Q: What chemical problem does this site pose for a binder?

A: The target, UPF0235 protein HND53_08985 from Pseudomonadota, mixes greasy and charged surface. Its strands offer hydrophobic side chains, backbone groups and lysines, while a neighbouring helix carries tryptophan and leucine among acidic residues. A binder has to cover the nonpolar parts without leaving buried polar groups unpaired.

Q: We start from a helical minibinder of 63 residues.

The target sequence is: MSFYDWQDKNLLLKLHVQPRAKENSIVGIYNDNLKLKIKSPPVENKANKEIASYLAKEFSVTKSNVELISGQLNRDKKFLVKGVNVLPEWFKDLTE

The starting binder is: SREREELERKLANARSFLEAAQEDLEEYLAEGGGNPEELRQRQQNLRRWRRRYRERKRRLEAQ

This is the structural model for those sequences.
Amino acid sequence: MSFYDWQDKNLLLKLHVQPRAKENSIVGIYNDNLKLKIKSPPVENKANKEIASYLAKEFSVTKSNVELISGQLNRDKKFLVKGVNVLPEWFKDLTE
Amino acid sequence: SREREELERKLANARSFLEAAQEDLEEYLAEGGGNPEELRQRQQNLRRWRRRYRERKRRLEAQ
């Protein structure tokens, strides 16, 4: 299984999130999820906002185009990134 | 050149992933590291990025 799925120009991402990191970073693929470290404290609302902001920046879309689909209270989350035209180098490296 | 600049970007990207993979493995071991499959996944990820980093470095040095 893959950590991502395309729906036209919209990208669904399956994430495994680790909060309380020193900085936001992509770690790799574990159990078909993209492992992501996030600076946010382990408060779900703050973590979800920080993830959305990070993904918006990485895919060059506005924050309103990044939506939490599932996993609000879970470390395993699904986010939808809408209107993707540019892919970050780490995404290309992981999906070759 | 454009080719050299792209290789430099790819090398920097691989360095970032390598560092993240190293930190992730170190954190897991510091917490006890008791699950063989969790350890294996981290070691595989680290080896993948170490290999990519070394290959991209060699390509850049061959320029």

What kind of evidence is there?

A: All structures and binding outcomes here are computational predictions, and none has been measured. Each variant is compared with the parent, the best design up to that point.

Q: In the binder's first helix, D24 lies against target V27 and K37, hydrogen-bonds to Y30 and forms a salt bridge with K35. What does D24Q do?

A: Predicted binding is about unchanged, and the parent stays. The binder settles differently, with Q24 only grazing target I29. Binder E27 loses its salt bridge to target K37, while binder F17 reaches target L94. The rearrangement may offset the lost charge pairs.

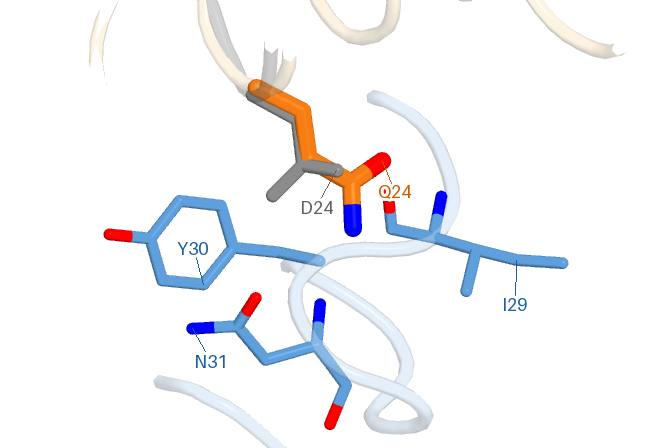
D24Q near target I29, Y30 and N31, with the old binder overlaid on the new pose; in close-ups the old side chain is gray, the new one orange and target residues blue. Here and below, any dashes link polar atoms that lie close in one sampled model; a bond that most other predictions lack is treated as absent in the text.

Q: Binder F17, on the same helix, rests against target I26, V27 and W90. How about F17W?

A: It is a poorer predicted binder, and cannot be placed reliably on the target. The larger indole may be too bulky for this hydrophobic patch.

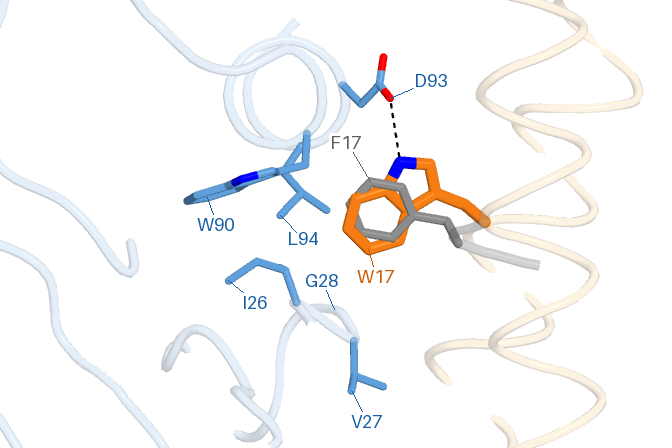
F17W with target I26, V27, G28, W90, D93 and L94.

Q: In the binder's second helix, Q41 touches target Y30 and hydrogen-bonds to N31. What happens with Q41P?

A: The modelled interface improves greatly, and this becomes the parent. P41 sits against both Y30 and N31. Binder E38 gains a hydrogen bond to Y30 as D24 loses one, and binder N45 now meets target G28 and bonds to the I29 backbone. Proline is generally tolerated near a helix's start, and its compact ring may help seat this one against the strand.

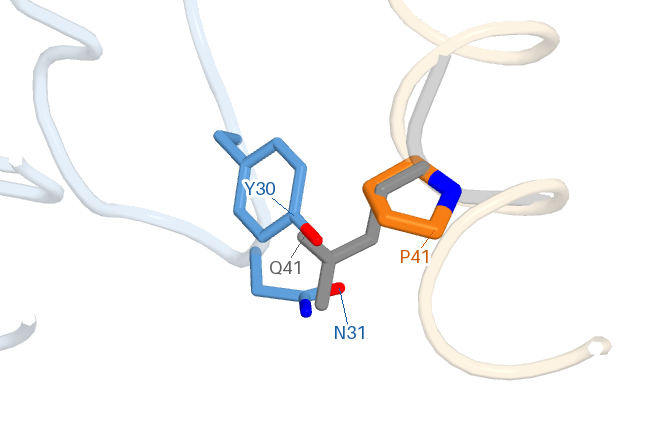
Q41P beside target Y30 and N31, with the old binder overlaid on the new pose.

Q: Farther along that helix, R56 forms a salt bridge with target D93. And R56K?

A: This is a much better predicted binder and takes over as parent. K56 pairs with both target E89 and D93. Binder K10 also meets E89, and binder W49 gains contact with target W90 and a hydrogen bond to the V27 backbone, though F17 leaves V27. In this setting, lysine seems to fit well between the acids.

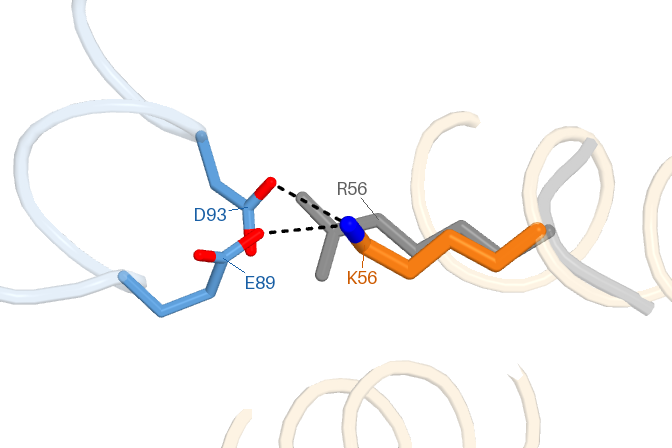
R56K with target E89 and D93.

Q: Next door, binder E55 has no lasting contact with the target. What comes of E55R?

A: It is predicted to impair binding severely. R55 also stays clear of the target, but binder K56 loses its salt bridge to target E89. Added positive charge in an already basic stretch might disturb K56, though direct contacts do not explain the result.

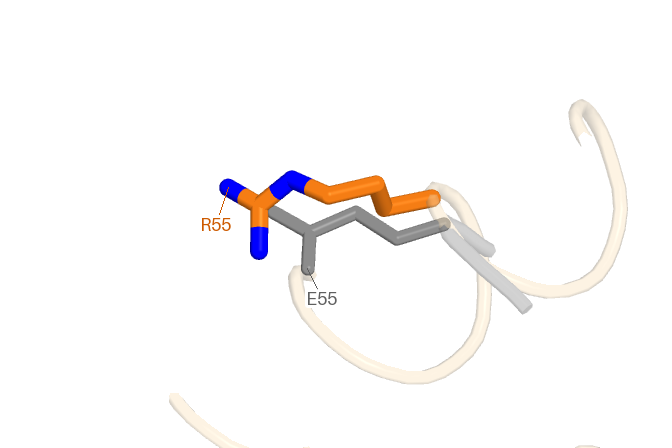
E55R, with no target residue near enough to draw.

Q: Consider P41A, R42W and R48L together. Binder P41 touches target Y30 and N31, R42 lies against Y30 and near the like-charged K35, and R48 touches I29.

A: The modelled interface deteriorates sharply, leaving no dependable bound arrangement. Losing the proline, adding a bulky ring or removing positive charges could each matter, and the blame cannot be divided.

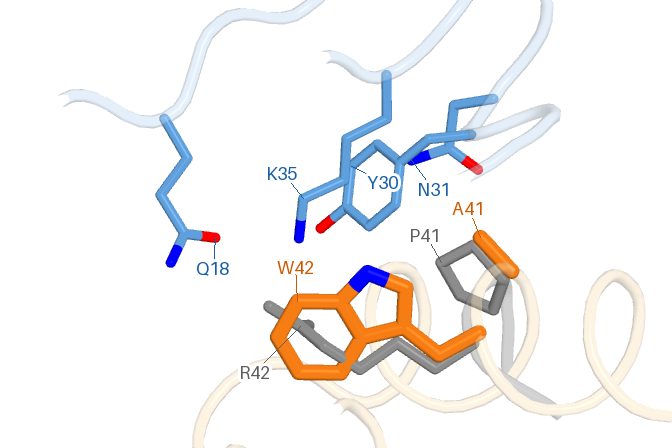
R42W and P41A, overlaid on the parent's pose, with target Q18, Y30, N31 and K35.

Q: Binder E38 hydrogen-bonds to target Y30. What about E38A?

A: That makes a much poorer predicted binder. Alanine cannot form the side-chain hydrogen bond and only brushes Y30, so this parent may depend on that link.

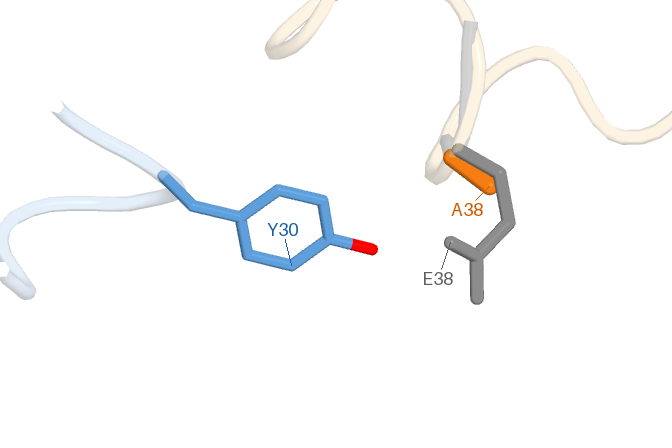
E38A beside target Y30.

Q: N13, in the binder's first helix, makes only glancing contact with target E89 and W90. How does N13V fare?

A: Predicted binding is greatly impaired, and the binder's placement becomes uncertain. Such light contacts hardly explain it. Valine's branched side chain suits helices poorly and cannot hydrogen-bond, either of which might contribute.

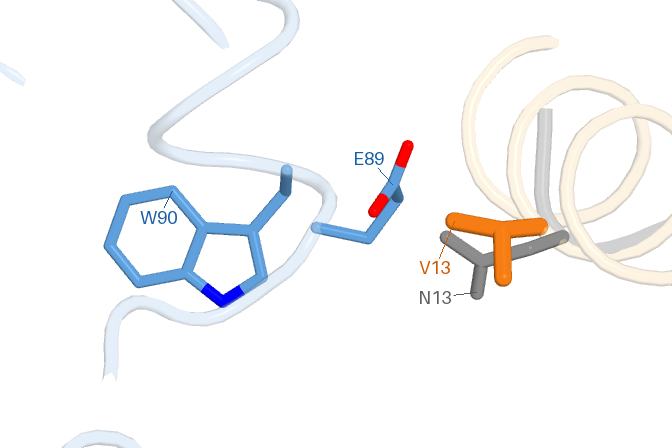
N13V near target E89 and W90.

Q: Binder Y53, in the second helix, does not consistently reach the target. What does Y53F do?

A: The modelled interface is essentially as good as before, so the parent is kept. F53 also stays off the target, and the hydroxyl appears dispensable.

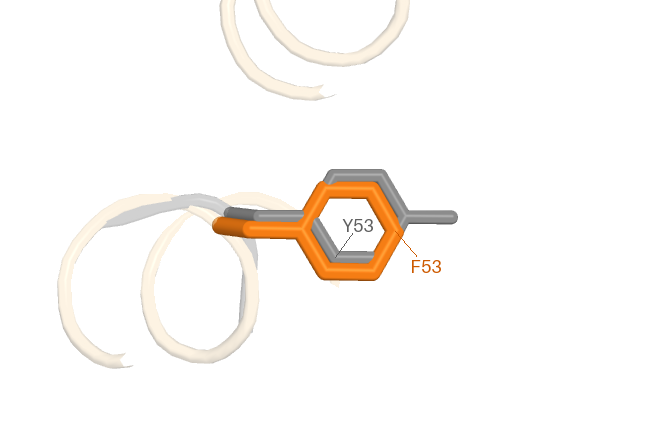
Y53F, with no target residue within drawing range.

Q: Binder R51 likewise has no regular partner on the target. And R51Q?

A: Predicted binding holds level, and the change is not adopted. Q51 finds no partner either, suggesting this charge contributes little.

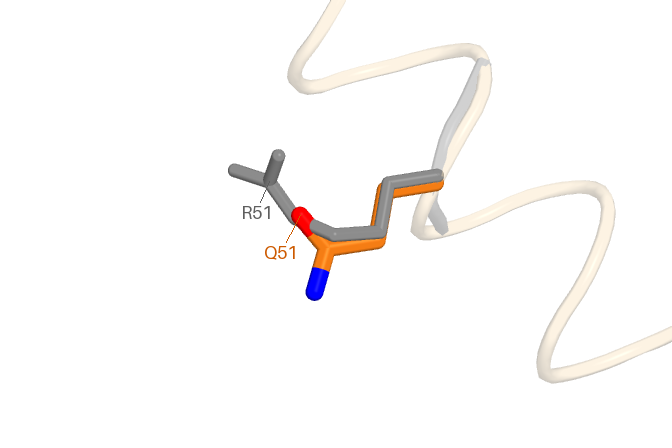
R51Q, with no target residue close enough to show.

Q: Take F17Y, D24N and K56E together. Binder F17 touches target I26 and W90, D24 touches V27 and pairs with K35 and K37, and K56 pairs with E89 and D93.

A: The variant is a far poorer predicted binder, with no trustworthy docking position. It adds a hydroxyl at a greasy patch, neutralizes the lysines' partner and points an acid toward acids. Any of these could be responsible.

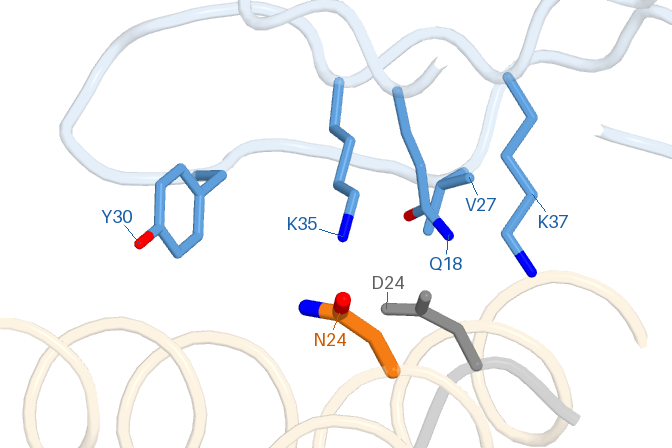
D24N with target Q18, V27, Y30, K35 and K37.

Q: Binder E27, in the first helix, hydrogen-bonds to target Q18 and forms a salt bridge with K37. What follows from E27D?

A: The modelled interface deteriorates. D27 scarcely reaches K37 and loses Q18, while binder R42 comes off target Y30. The charge is retained, so the shorter side chain is the likely problem.

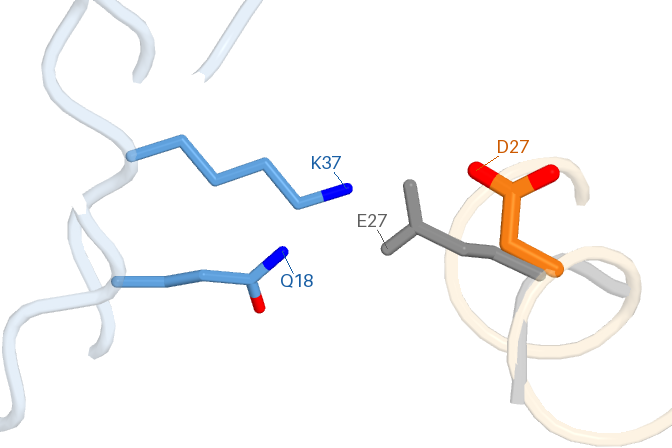
E27D with target Q18 and K37.

Q: What about F17L, E38A and P41E combined? Binder F17 contacts target I26 and W90, E38 bonds to Y30, and P41 touches Y30 and N31.

A: They are predicted to impair binding greatly. L17 keeps the old contacts, A38 leaves the target, and E41 touches Y30 and bonds to the N31 backbone. Binder D24 and N45 now bond to Y30, but N45 loses target G28 and the I29 backbone, and R48 loses I29. E38A was costly alone in this parent, so the other changes cannot be judged here.

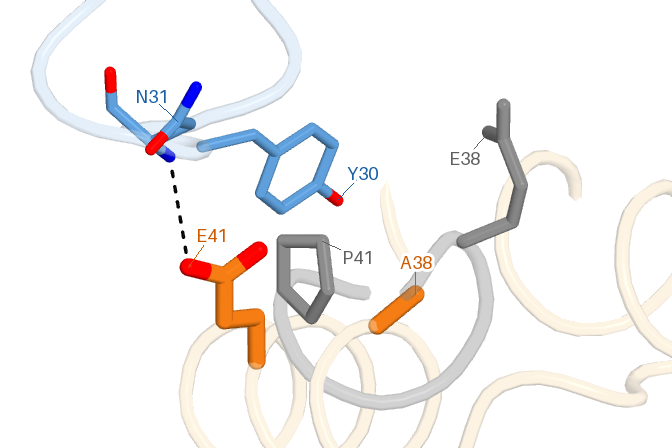
P41E and E38A beside target Y30 and N31.

Q: Binder K10, in the first helix, lies against target E89. What is the effect of K10V?

A: The modelled interface deteriorates badly. V10 makes only faint contact with E89, the binder moves, and binder P41 loses target N31. A long, positive side chain probably suits that acidic neighbour better than a short, greasy one.

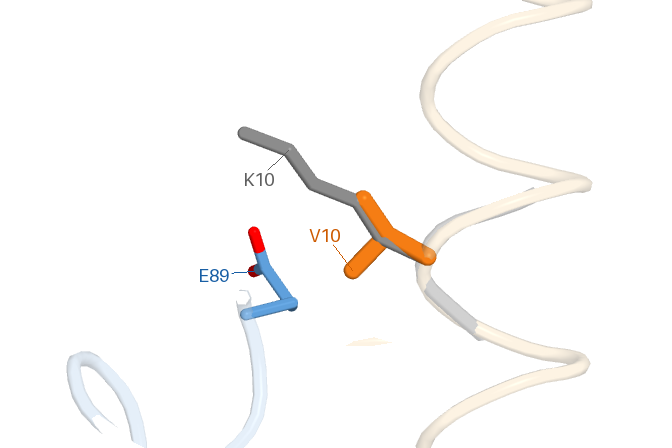
K10V near target E89.

Q: Now combine E38A, W49T and K56R. Binder E38 bonds to target Y30, and K56 pairs with E89 and D93. W49, in the second helix, bonds to the V27 backbone and touches W90, D93 and L94.

A: The result is a better predicted binder and the new parent, carrying all three changes. A38 just grazes Y30, and neither T49 nor R56 keeps a stable target contact. Binder K10 largely lets go of target E89, but N13 gains a hydrogen bond to D93, and F17 adds V27 and L94.

Removing the tryptophan may let the first helix settle closer, although no variant isolates W49T. Both E38A and arginine at 56 fared worse earlier, so their effects appear to depend on their surroundings.

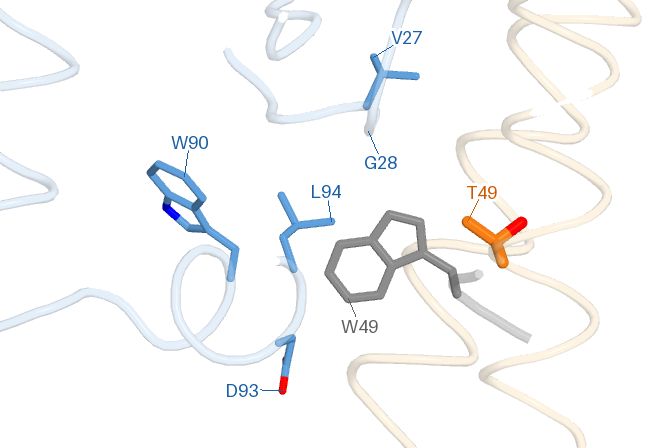
W49T with target V27, G28, W90, D93 and L94.

Q: Binder E27 still engages target Q18 and K37. What does E27S give?

A: It gives a much poorer predicted binder. Short, neutral serine holds neither partner. Together with the aspartate result, this suggests that reach matters here, probably along with charge.

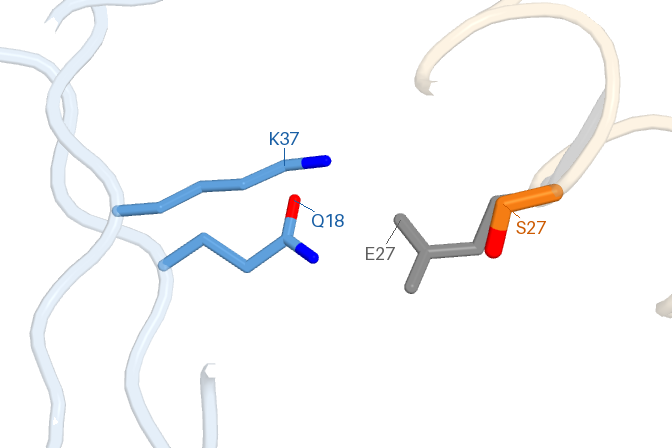
E27S near target Q18 and K37.

Q: Binder D24 touches target V27 and pairs with K35 and K37. How about D24E?

A: This is predicted to impair binding heavily. E24 keeps those contacts and also presses against target Y30 and K35. However, binder E27 loses its bond to target Q18, and binder N45 loses G28 and its bond to the V27 backbone. The extra length may push neighbouring contacts apart.

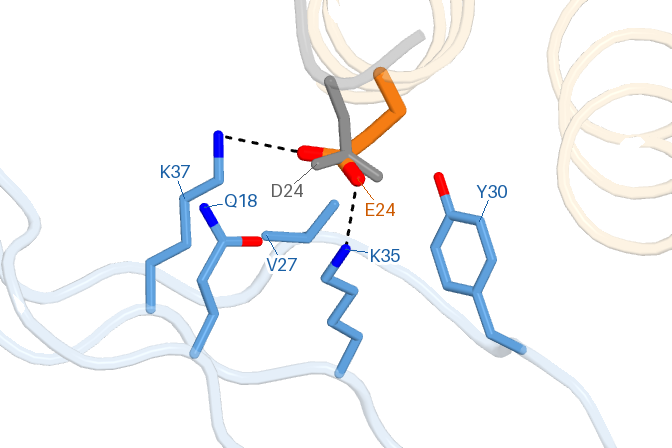
D24E with target Q18, V27, Y30, K35 and K37.

Q: Binder F17 now touches target I26, V27, W90 and L94. What does F17L do by itself?

A: The modelled interface improves, and this variant becomes the parent. L17 nestles against target W90, D93 and L94, giving up I26 and V27. Binder N13 closes in on target E89 and W90 and hydrogen-bonds to the W90 backbone. The smaller hydrophobic side chain seems to allow a closer approach to the target helix, consistent with tryptophan's poor showing.

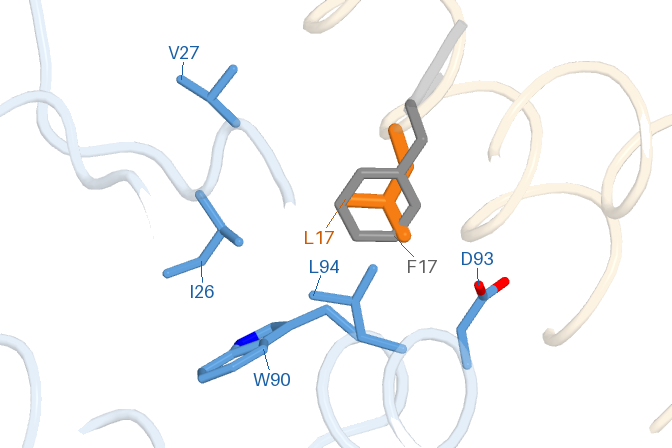
F17L with target I26, V27, W90, D93 and L94.

Q: What of K10S, E27S and R48L together? Binder K10 skims target E89, and E27 engages Q18 and K37. R48 now pairs with D93, bonds to its backbone and touches L94.

A: The modelled interface deteriorates steeply, and no convincing complex emerges. E27S was damaging alone in the previous parent and may be enough. Removing R48's salt bridge could add to the loss, but the contributions cannot be separated.

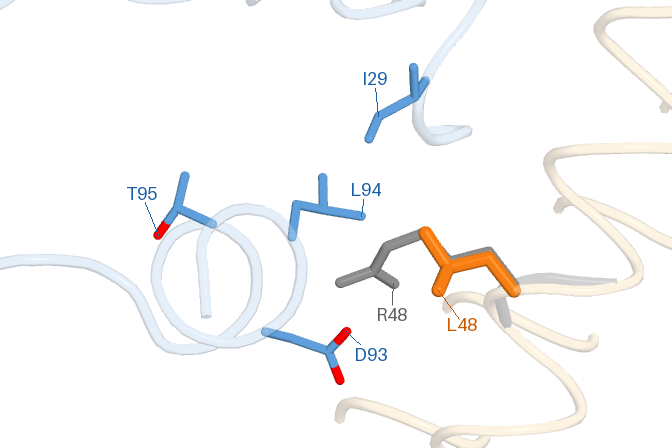
R48L, overlaid on the parent's pose, with target I29, D93, L94 and T95.

Q: Which design comes out best overall?

A: The variant made by F17L alone is the best, a far better predicted binder than the start, with a confidently modelled interface. It carries F17L, E38A, Q41P and W49T. Position 56 is arginine again, now paired with target E96.

Its sequence is: SREREELERKLANARSLLEAAQEDLEEYLAEGGGNPEALRPRQQNLRRTRRRYRERKRRLEAQ

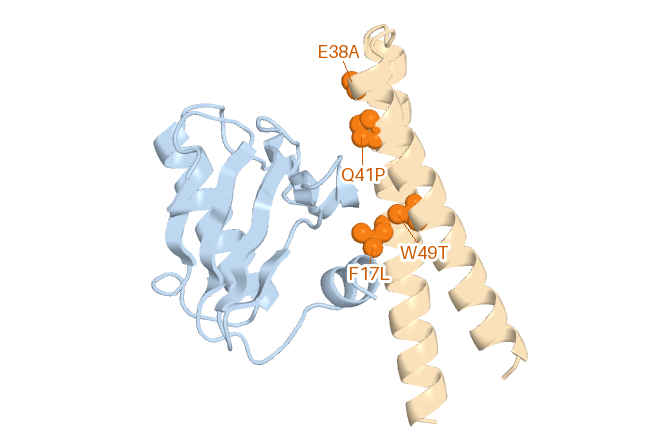
The final complex, with the target pale blue, the binder pale orange and side chains that differ from the start as orange spheres.

Q: So what does this target want from a binder?

A: On the strand side, the predictions favor a short acid at binder position 24 for target K35 and K37, and the longer glutamate at 27 for Q18 and K37. Glutamine at 24 was tolerated early on, with a different pose. They also favor proline at 41 against target Y30 and N31. Binder R42 touches Y30 too, and N45 bonds to the backbone of target V27 and I29, though neither was changed alone.

Against the target helix, they favor leucine at binder position 17 for W90 and L94, and asparagine at 13 to hydrogen-bond with W90's backbone and D93. Binder arginines 48, 52 and 56 meet target D93 and E96. The small residues at 38 and 49 are supported only as part of a combination.

The predictions argue against tryptophan at binder position 17, lengthening D24, shortening E27, valine at 10 or 13, and arginine at 55, even though that position lies off the interface. Keeping a charge is not enough here: the side chain also needs the right length to meet its partner.